# A minibinder for a type II secretion system protein E domain

The target is a bacterial type II secretion system protein E domain-containing protein from Candidatus Moranbacteria bacterium, possibly a single domain of it.

Target sequence: MNVNPVDIASSVNAFMAQRLVRVLCPDCKKRTKLSPEVKNKIERILKKISEKAKIKVPSKVEYIFEAQGCPKCHGLGYKGRTMISEVMEITKEMEGLITRGPTTSEVEDLAIKQGMLTMAQDGVLKVLEGITTIEEVERVTEE

Starting minibinder, 65 residues: SLTDILKEVAKKIREEYPDEDITIMLVPNPQDDNGDYLFLQIKLSSGSRFDAIVPKDGEIEIYKA

The site centres on a target strand running from Asn13 to Leu20. The binder's first strand pairs with it through backbone hydrogen bonds, joining binder Ile22, Ile24 and Leu26 to target Gln18, Met16 and the Asn13/Ala14 pair, respectively. The binder's first helix lies over target Ala14, Met16, Met83, Val87 and Glu89, while its loop residue Asp21 meets target Arg19 and Leu20.

All structures and effects on binding described here are computed, not measured. Each candidate applies edits to the parent, the best binder design up to that point.

## The paired strand and the helix beside it

The first candidate combines I22V, I24V and L26F, and it ranks far worse than the starting design. All three positions keep their backbone hydrogen bonds, and binder Phe26 rests against target Asn13 and Ala14 as leucine does. Binder Thr3 loses touch with target Val87, but the contacts offer little explanation for so large a drop.

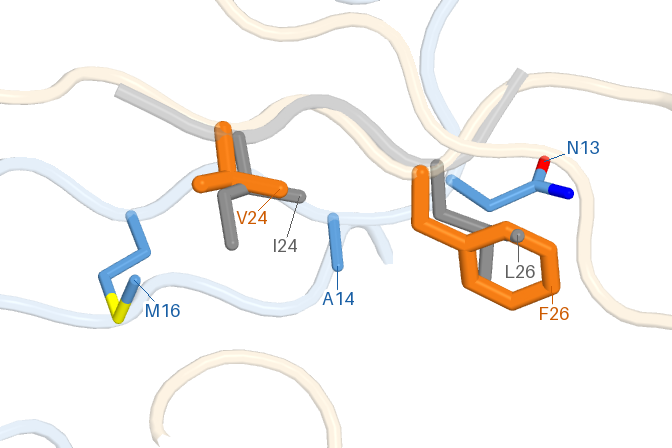
L26F and I24V beside target Asn13, Ala14 and Met16, with old side chains in gray, new ones in orange and target residues in blue. These views use one predicted model apiece and draw its polar contacts as dashes; the text follows the consensus of the predictions, so the two can differ.

With K7L and I22L, the predicted effect is negative. Leucine at binder position 7 lies against target Met16, as the lysine does. Binder Leu22 keeps the backbone bond to target Gln18 and adds packing there, while binder Thr23 gains target Ala17. These extra contacts do not account for the loss.

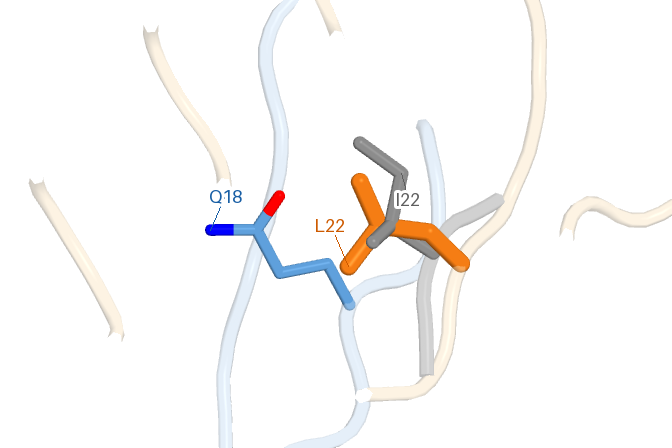
I22L next to target Gln18.

K7Y together with Y63R comes out ahead in the prediction and becomes the parent. Where binder Lys7 reaches only target Met16, the tyrosine spans Met16, Ser85 and Val87. Binder Thr3 also gains hydrogen bonds to target Glu89, and binder Val27 meets target Val12. A broad ring plausibly suits the largely nonpolar patch under the helix. Binder position 63 has no lasting contact with the target before or after, so K7Y is the likelier cause, although it is not tested alone.

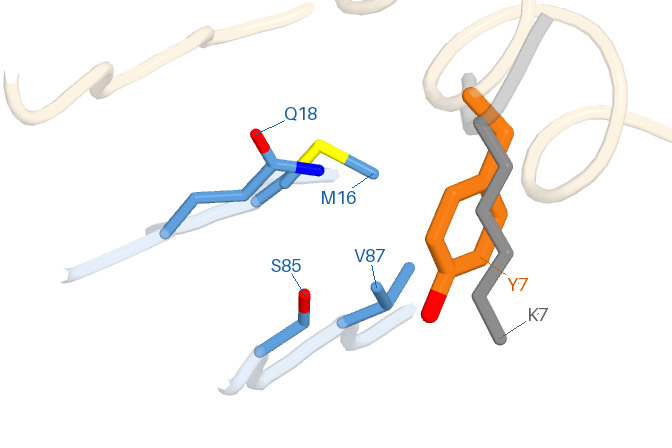
K7Y among target Met16, Gln18, Ser85 and Val87.

The candidate carrying R14Q and T23S is a poorer predicted binder than this parent. Binder Arg14 extends from the helix to hydrogen bond with target Gln18 and lie against Leu20 and Met83. The shorter glutamine only grazes Met83, which binder Ile22 now contacts. At binder position 23, threonine and serine both skim target Met16 and Ala17. Losing arginine's reach seems the more probable cost.

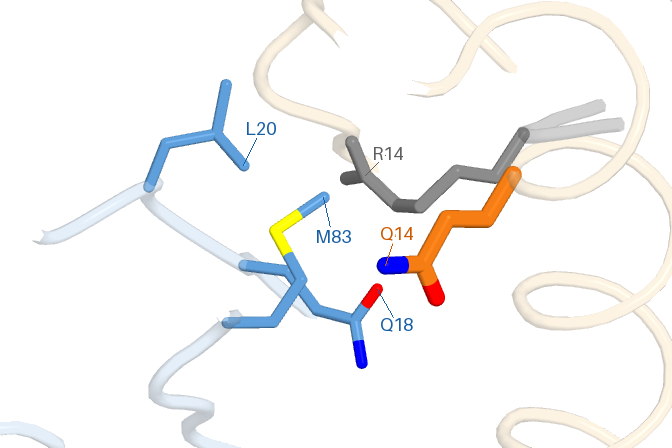
R14Q near target Gln18, Leu20 and Met83.

T23W with V27I ranks about level with the parent and is not kept. The tryptophan makes firmer contact with target Ala17 than threonine does, and binder Asp21 gains a salt bridge to target Arg19. Binder Ile27 holds on to target Val12 but gives up Ser11. The gains and the loss may cancel, or each may matter little.

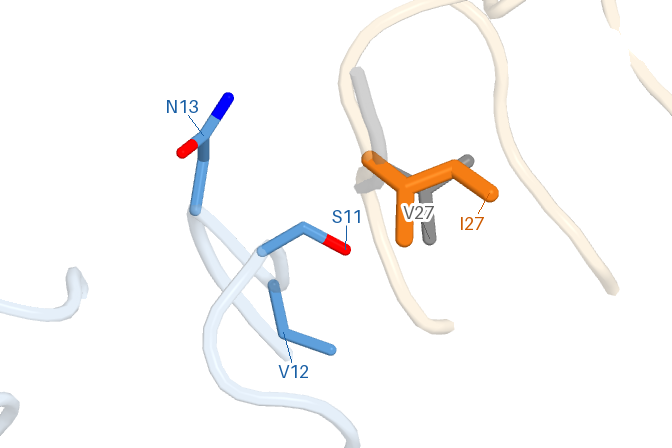
V27I beside target Ser11, Val12 and Asn13.

## The acidic loop and the strand that follows

D19H, D21G and L26H together come out far behind in the prediction. In the parent, binder Asp19 forms a salt bridge with target Arg81, and binder Asp21 lies against target Arg19 while hydrogen bonding to the backbone of Leu20. The edits remove both carboxylates and put a polar ring at the other end of the paired strand. The candidate cannot be placed reliably on the target, so there are no new contacts to interpret.

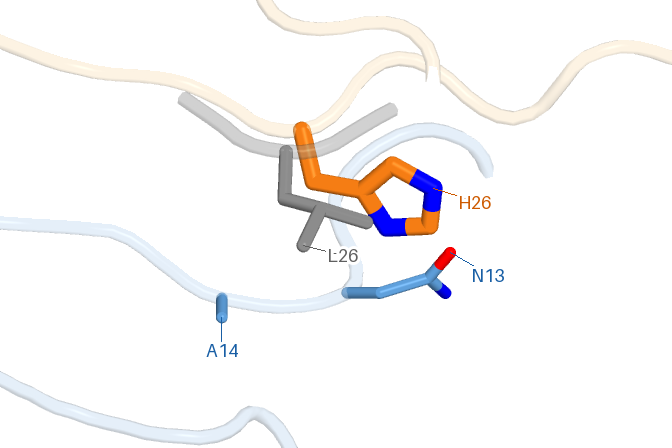
L26H by target Asn13 and Ala14, with the variant laid onto the parent's pose.

The predicted effect of D19Y, D21W and V27Q is strongly negative. Binder Tyr19 still touches target Arg81, and binder Trp21 covers target Arg19 and Val140, but the loop's salt bridge and hydrogen bond are gone. Binder Gln27 sits more loosely than valine against target Ser11 and Val12, and binder Thr3 loses its bonds to target Glu89. Aromatic bulk appears to be a poor substitute for negative charge beside these arginines.

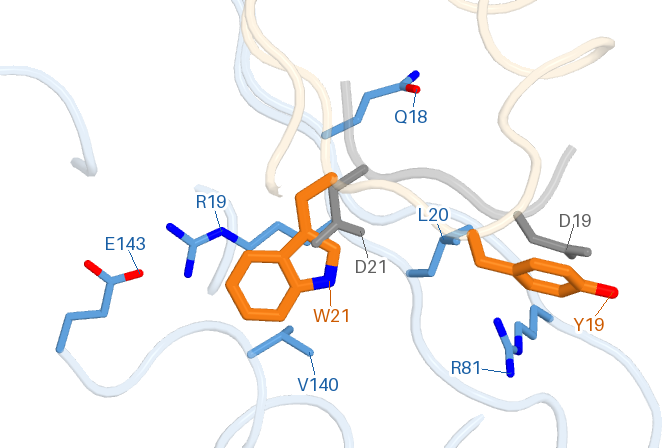
D21W and D19Y with target Arg19, Leu20, Arg81 and Val140.

A candidate with L2Y, A10R and D21K ranks far worse, and it docks differently. Binder Tyr2 moves from target Ala14 and Glu89 to Ala17 and Glu86, while binder Arg10 forms a salt bridge with target Glu95. Binder Lys21 ends up by target Ser11, Val12 and Asn13, away from Arg19. Repulsion between lysine and that arginine could contribute to the shift, but the three edits cannot be separated.

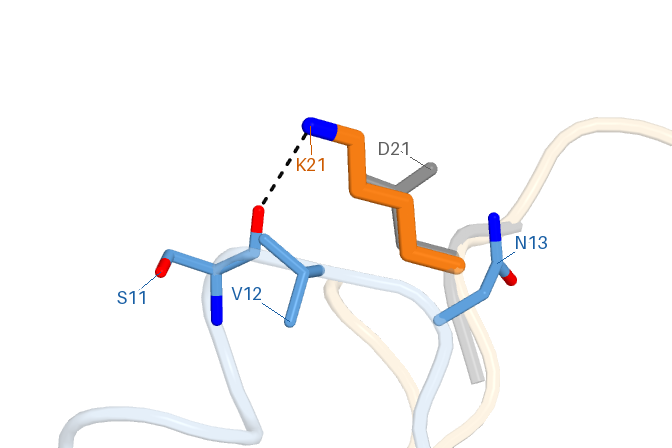
D21K near target Ser11, Val12 and Asn13, with the old binder laid onto the new pose.

Combining D21E, I24N and L26F gives a much poorer predicted binder, with no dependable position on the target. Glutamate keeps the loop's charge but may be too long for the hydrogen bond to target Leu20. Asparagine puts a polar amide where isoleucine covers target Met16, and phenylalanine adds bulk beside target Asn13 and Ala14. Any of these could be responsible.

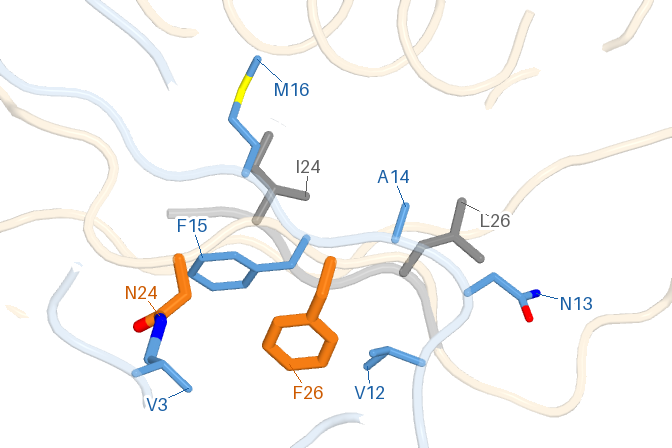
L26F and I24N along target Val12, Asn13, Ala14, Phe15 and Met16.

I22L plus I24V leaves the ranking essentially unchanged, and the parent stays. The backbone bonds to target Gln18 and Met16 persist, binder Leu22 adds packing against Gln18, and binder Val27 slips off target Val12. These modest aliphatic swaps seem tolerated. That points to K7L, and to I22V or L26F, as the sources of the first two losses, though those candidates have a different parent.

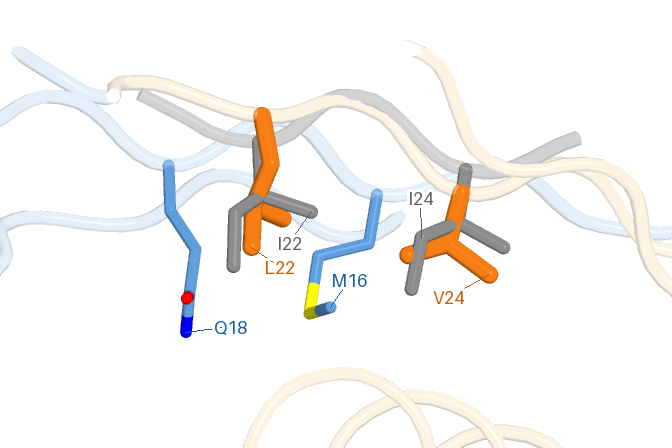
I22L and I24V opposite target Met16 and Gln18.

## The start of the helix and the flanks of the strand

L6F, D19A and D21N put the candidate far behind in the prediction. Binder Phe6 keeps leucine's contacts with target Ala14, Phe15 and Met16 and adds Val87, while binder Thr3 loses Val87 and binder Leu2 loses target Glu89. The ring may be crowding its helix neighbours. In the loop, alanine cannot form the salt bridge to target Arg81, and asparagine stays against target Arg19 without the bond to Leu20.

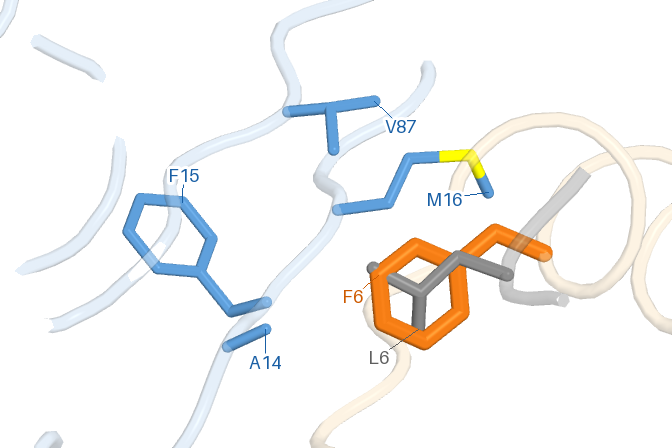
L6F over target Ala14, Phe15, Met16 and Val87.

The candidate with L2Y, T23L and L26V is a better predicted binder and takes over as parent. The clearest change is at binder position 23, where threonine only brushes the target but leucine nestles among target Met1, Val3, Ile8 and Ala17. Binder Tyr2 adds target Asn13 to the existing contacts with Ala14 and Glu89. The smaller binder Val26 preserves both packing and backbone bonds at target Asn13 and Ala14, though binder Val27 loses target Val12. Burying Leu23 in a nonpolar cluster is a plausible source of the gain, but the credit belongs to the three edits jointly.

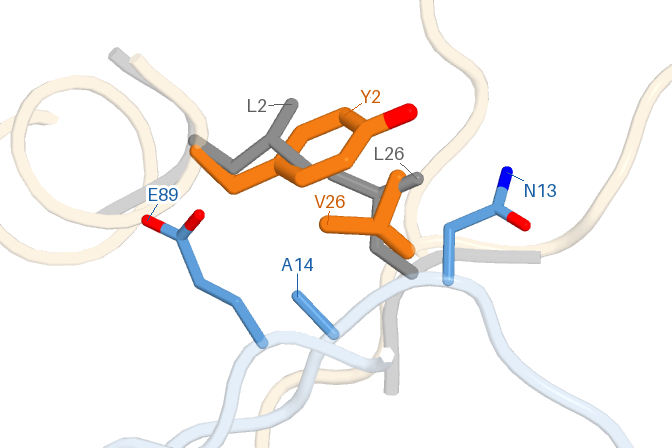
L26V and L2Y around target Asn13, Ala14 and Glu89.

## Charged contacts and nonpolar patches

With D19E, I22R and K43M, the candidate ranks far worse and finds no convincing placement. In the parent, binder Ile22 pairs with target Gln18, binder Asp19 bridges to target Arg81, and binder Lys43, on the second strand, hardly reaches target Met1. A long, charged arginine at position 22 may disturb the strand pairing, but no reliable contacts are available to confirm it.

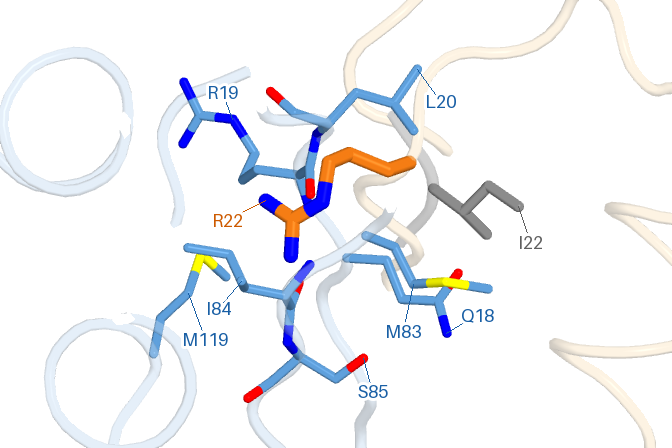
I22R near target Gln18, Arg19, Leu20 and Met83, with the variant laid onto the parent's pose.

R14A and D19E have a negative predicted effect. Alanine gives up the arginine's hydrogen bond to target Gln18 and its packing against Met83. Binder Glu19 retains the salt bridge to target Arg81, though without aspartate's packing. As with R14Q, binder Ile22 picks up contact with target Met83, and the result again suggests that the long arginine is useful.

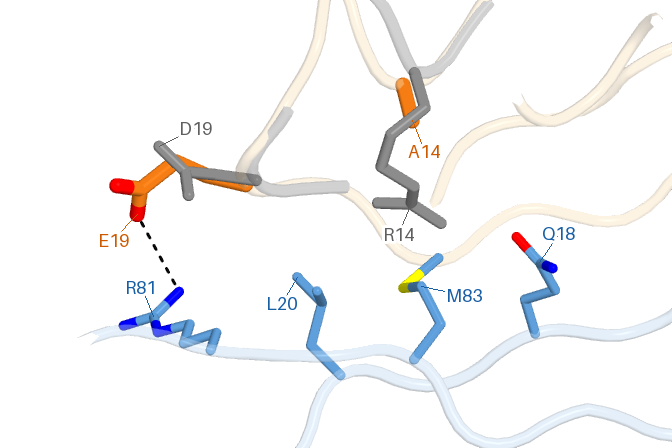
D19E and R14A with target Gln18, Leu20, Arg81 and Met83.

Y2F, Y7R and L23Y come out behind in the prediction. Binder Phe2 keeps all of the tyrosine's partners, whereas binder Arg7 keeps target Met16 and loses Val87. Binder Tyr23 hydrogen bonds to target Arg19 and the backbone of Met1, but no longer touches Val3 or Ile8. The new polar bonds apparently fail to repay the nonpolar packing lost at two positions.

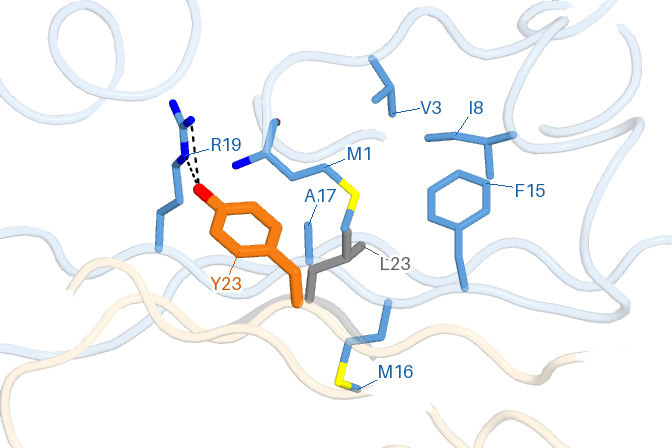
L23Y among target Met1, Val3, Ile8, Ala17 and Arg19.

D19T, M25W and L44I make a poorer predicted binder. Threonine stays against target Arg81 but has no charge for a salt bridge. Binder Trp25 keeps target Val12 and trades Ile8 for Phe15, and binder Leu23 likewise loses Ile8 and gains Phe15. Binder position 44 loses only a faint contact with target Met1. Either the missing charge or the lost packing against target Ile8 could explain the result.

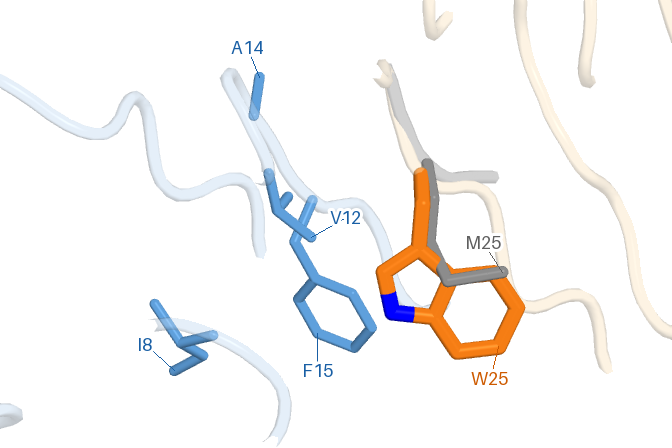
M25W beside target Ile8, Val12, Ala14 and Phe15.

## The junction of loop and strand

The candidate bearing D19Q, D21Q and I22W ranks worse and adopts a different pose. Binder Gln19 has no stable partner, and binder Gln21 bonds to target Asn13, so the salt bridges to target Arg81 and Arg19 both disappear. Binder Trp22 pairs with the backbone of target Ala14 in place of Gln18 and lies against Asn13, Phe15 and Ile90. Its new contacts come at the expense of the original strand alignment.

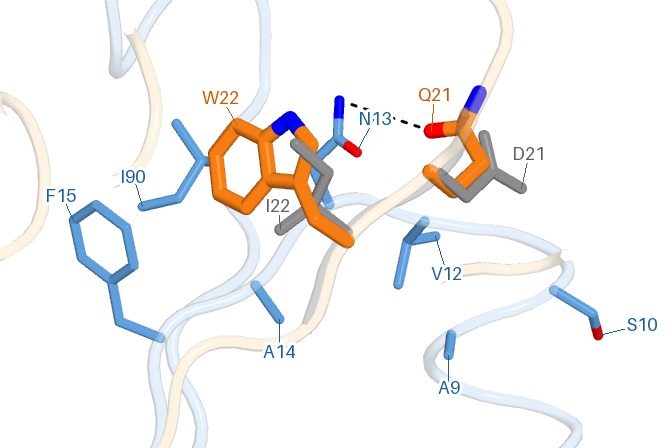
I22W and D21Q by target Asn13, Ala14, Phe15 and Ile90, with the old binder laid onto the new pose.

For D21Q and I22W with binder Asp19 left intact, the predicted effect is negative. Neither new residue holds a consistent contact, so the links to target Gln18, Arg19 and Leu20 are lost. Binder Arg14 also loses its bond to target Gln18, and binder Leu23 leaves target Met1. This pair of edits is therefore enough to lower the ranking without D19Q.

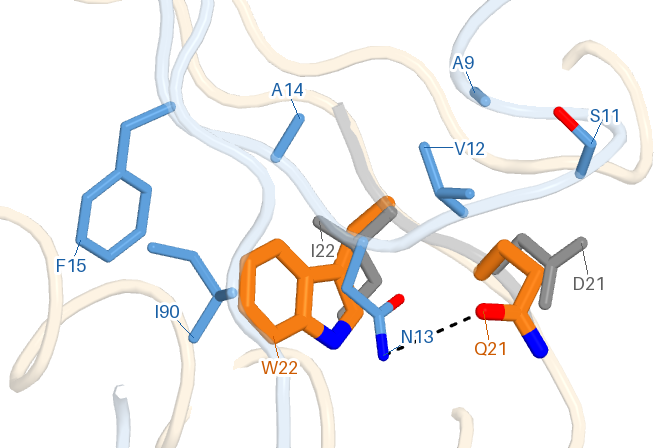
I22W and D21Q with target Val12, Asn13, Phe15 and Ile90, with the old binder laid onto the new pose.

## The whole interface

The best design carries K7Y and Y63R together with L2Y, T23L and L26V. It ranks far better than the starting design, and its interface is predicted with confidence.

Final sequence: SYTDILYEVAKKIREEYPDEDILIMVVPNPQDDNGDYLFLQIKLSSGSRFDAIVPKDGEIEIRKA

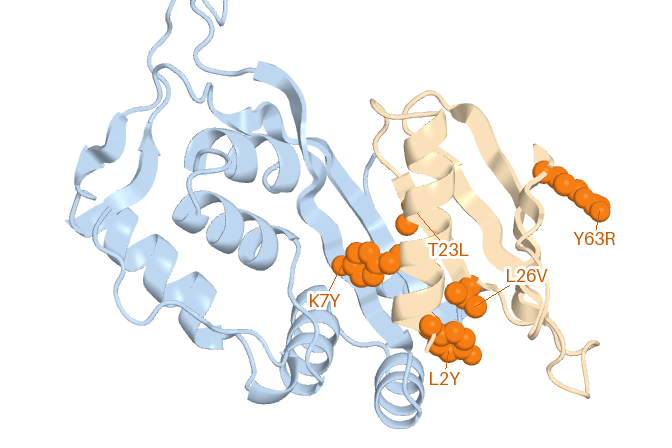
The final complex, with the target in pale blue, the binder in pale orange and side chains that differ from the start as orange spheres.

The predictions favor a binder strand that pairs with target Asn13 to Gln18 and carries aliphatic side chains: isoleucine or leucine at position 22, isoleucine or valine at 24, and valine or leucine at 26. Between them, binder Leu23 and Met25 cover the nonpolar surface around target Val3, Ile8 and Val12. On the helix, the favored set is Tyr2 and Thr3 by target Glu89, Leu6 and Tyr7 over target Met16, and Arg14 reaching target Gln18 and Met83. In the loop, the predictions favor binder Asp19 and Asp21 facing target Arg81 and Arg19. Every candidate that replaces either aspartate ranks lower, although each also carries other edits.

With the same caution about combined edits, the predictions argue against shortening binder Arg14, placing arginine or tryptophan at position 22, making position 24 polar, or putting a ring at position 26. Added bulk does not rescue any candidate that loses the loop's charge pairing or the strand's alignment.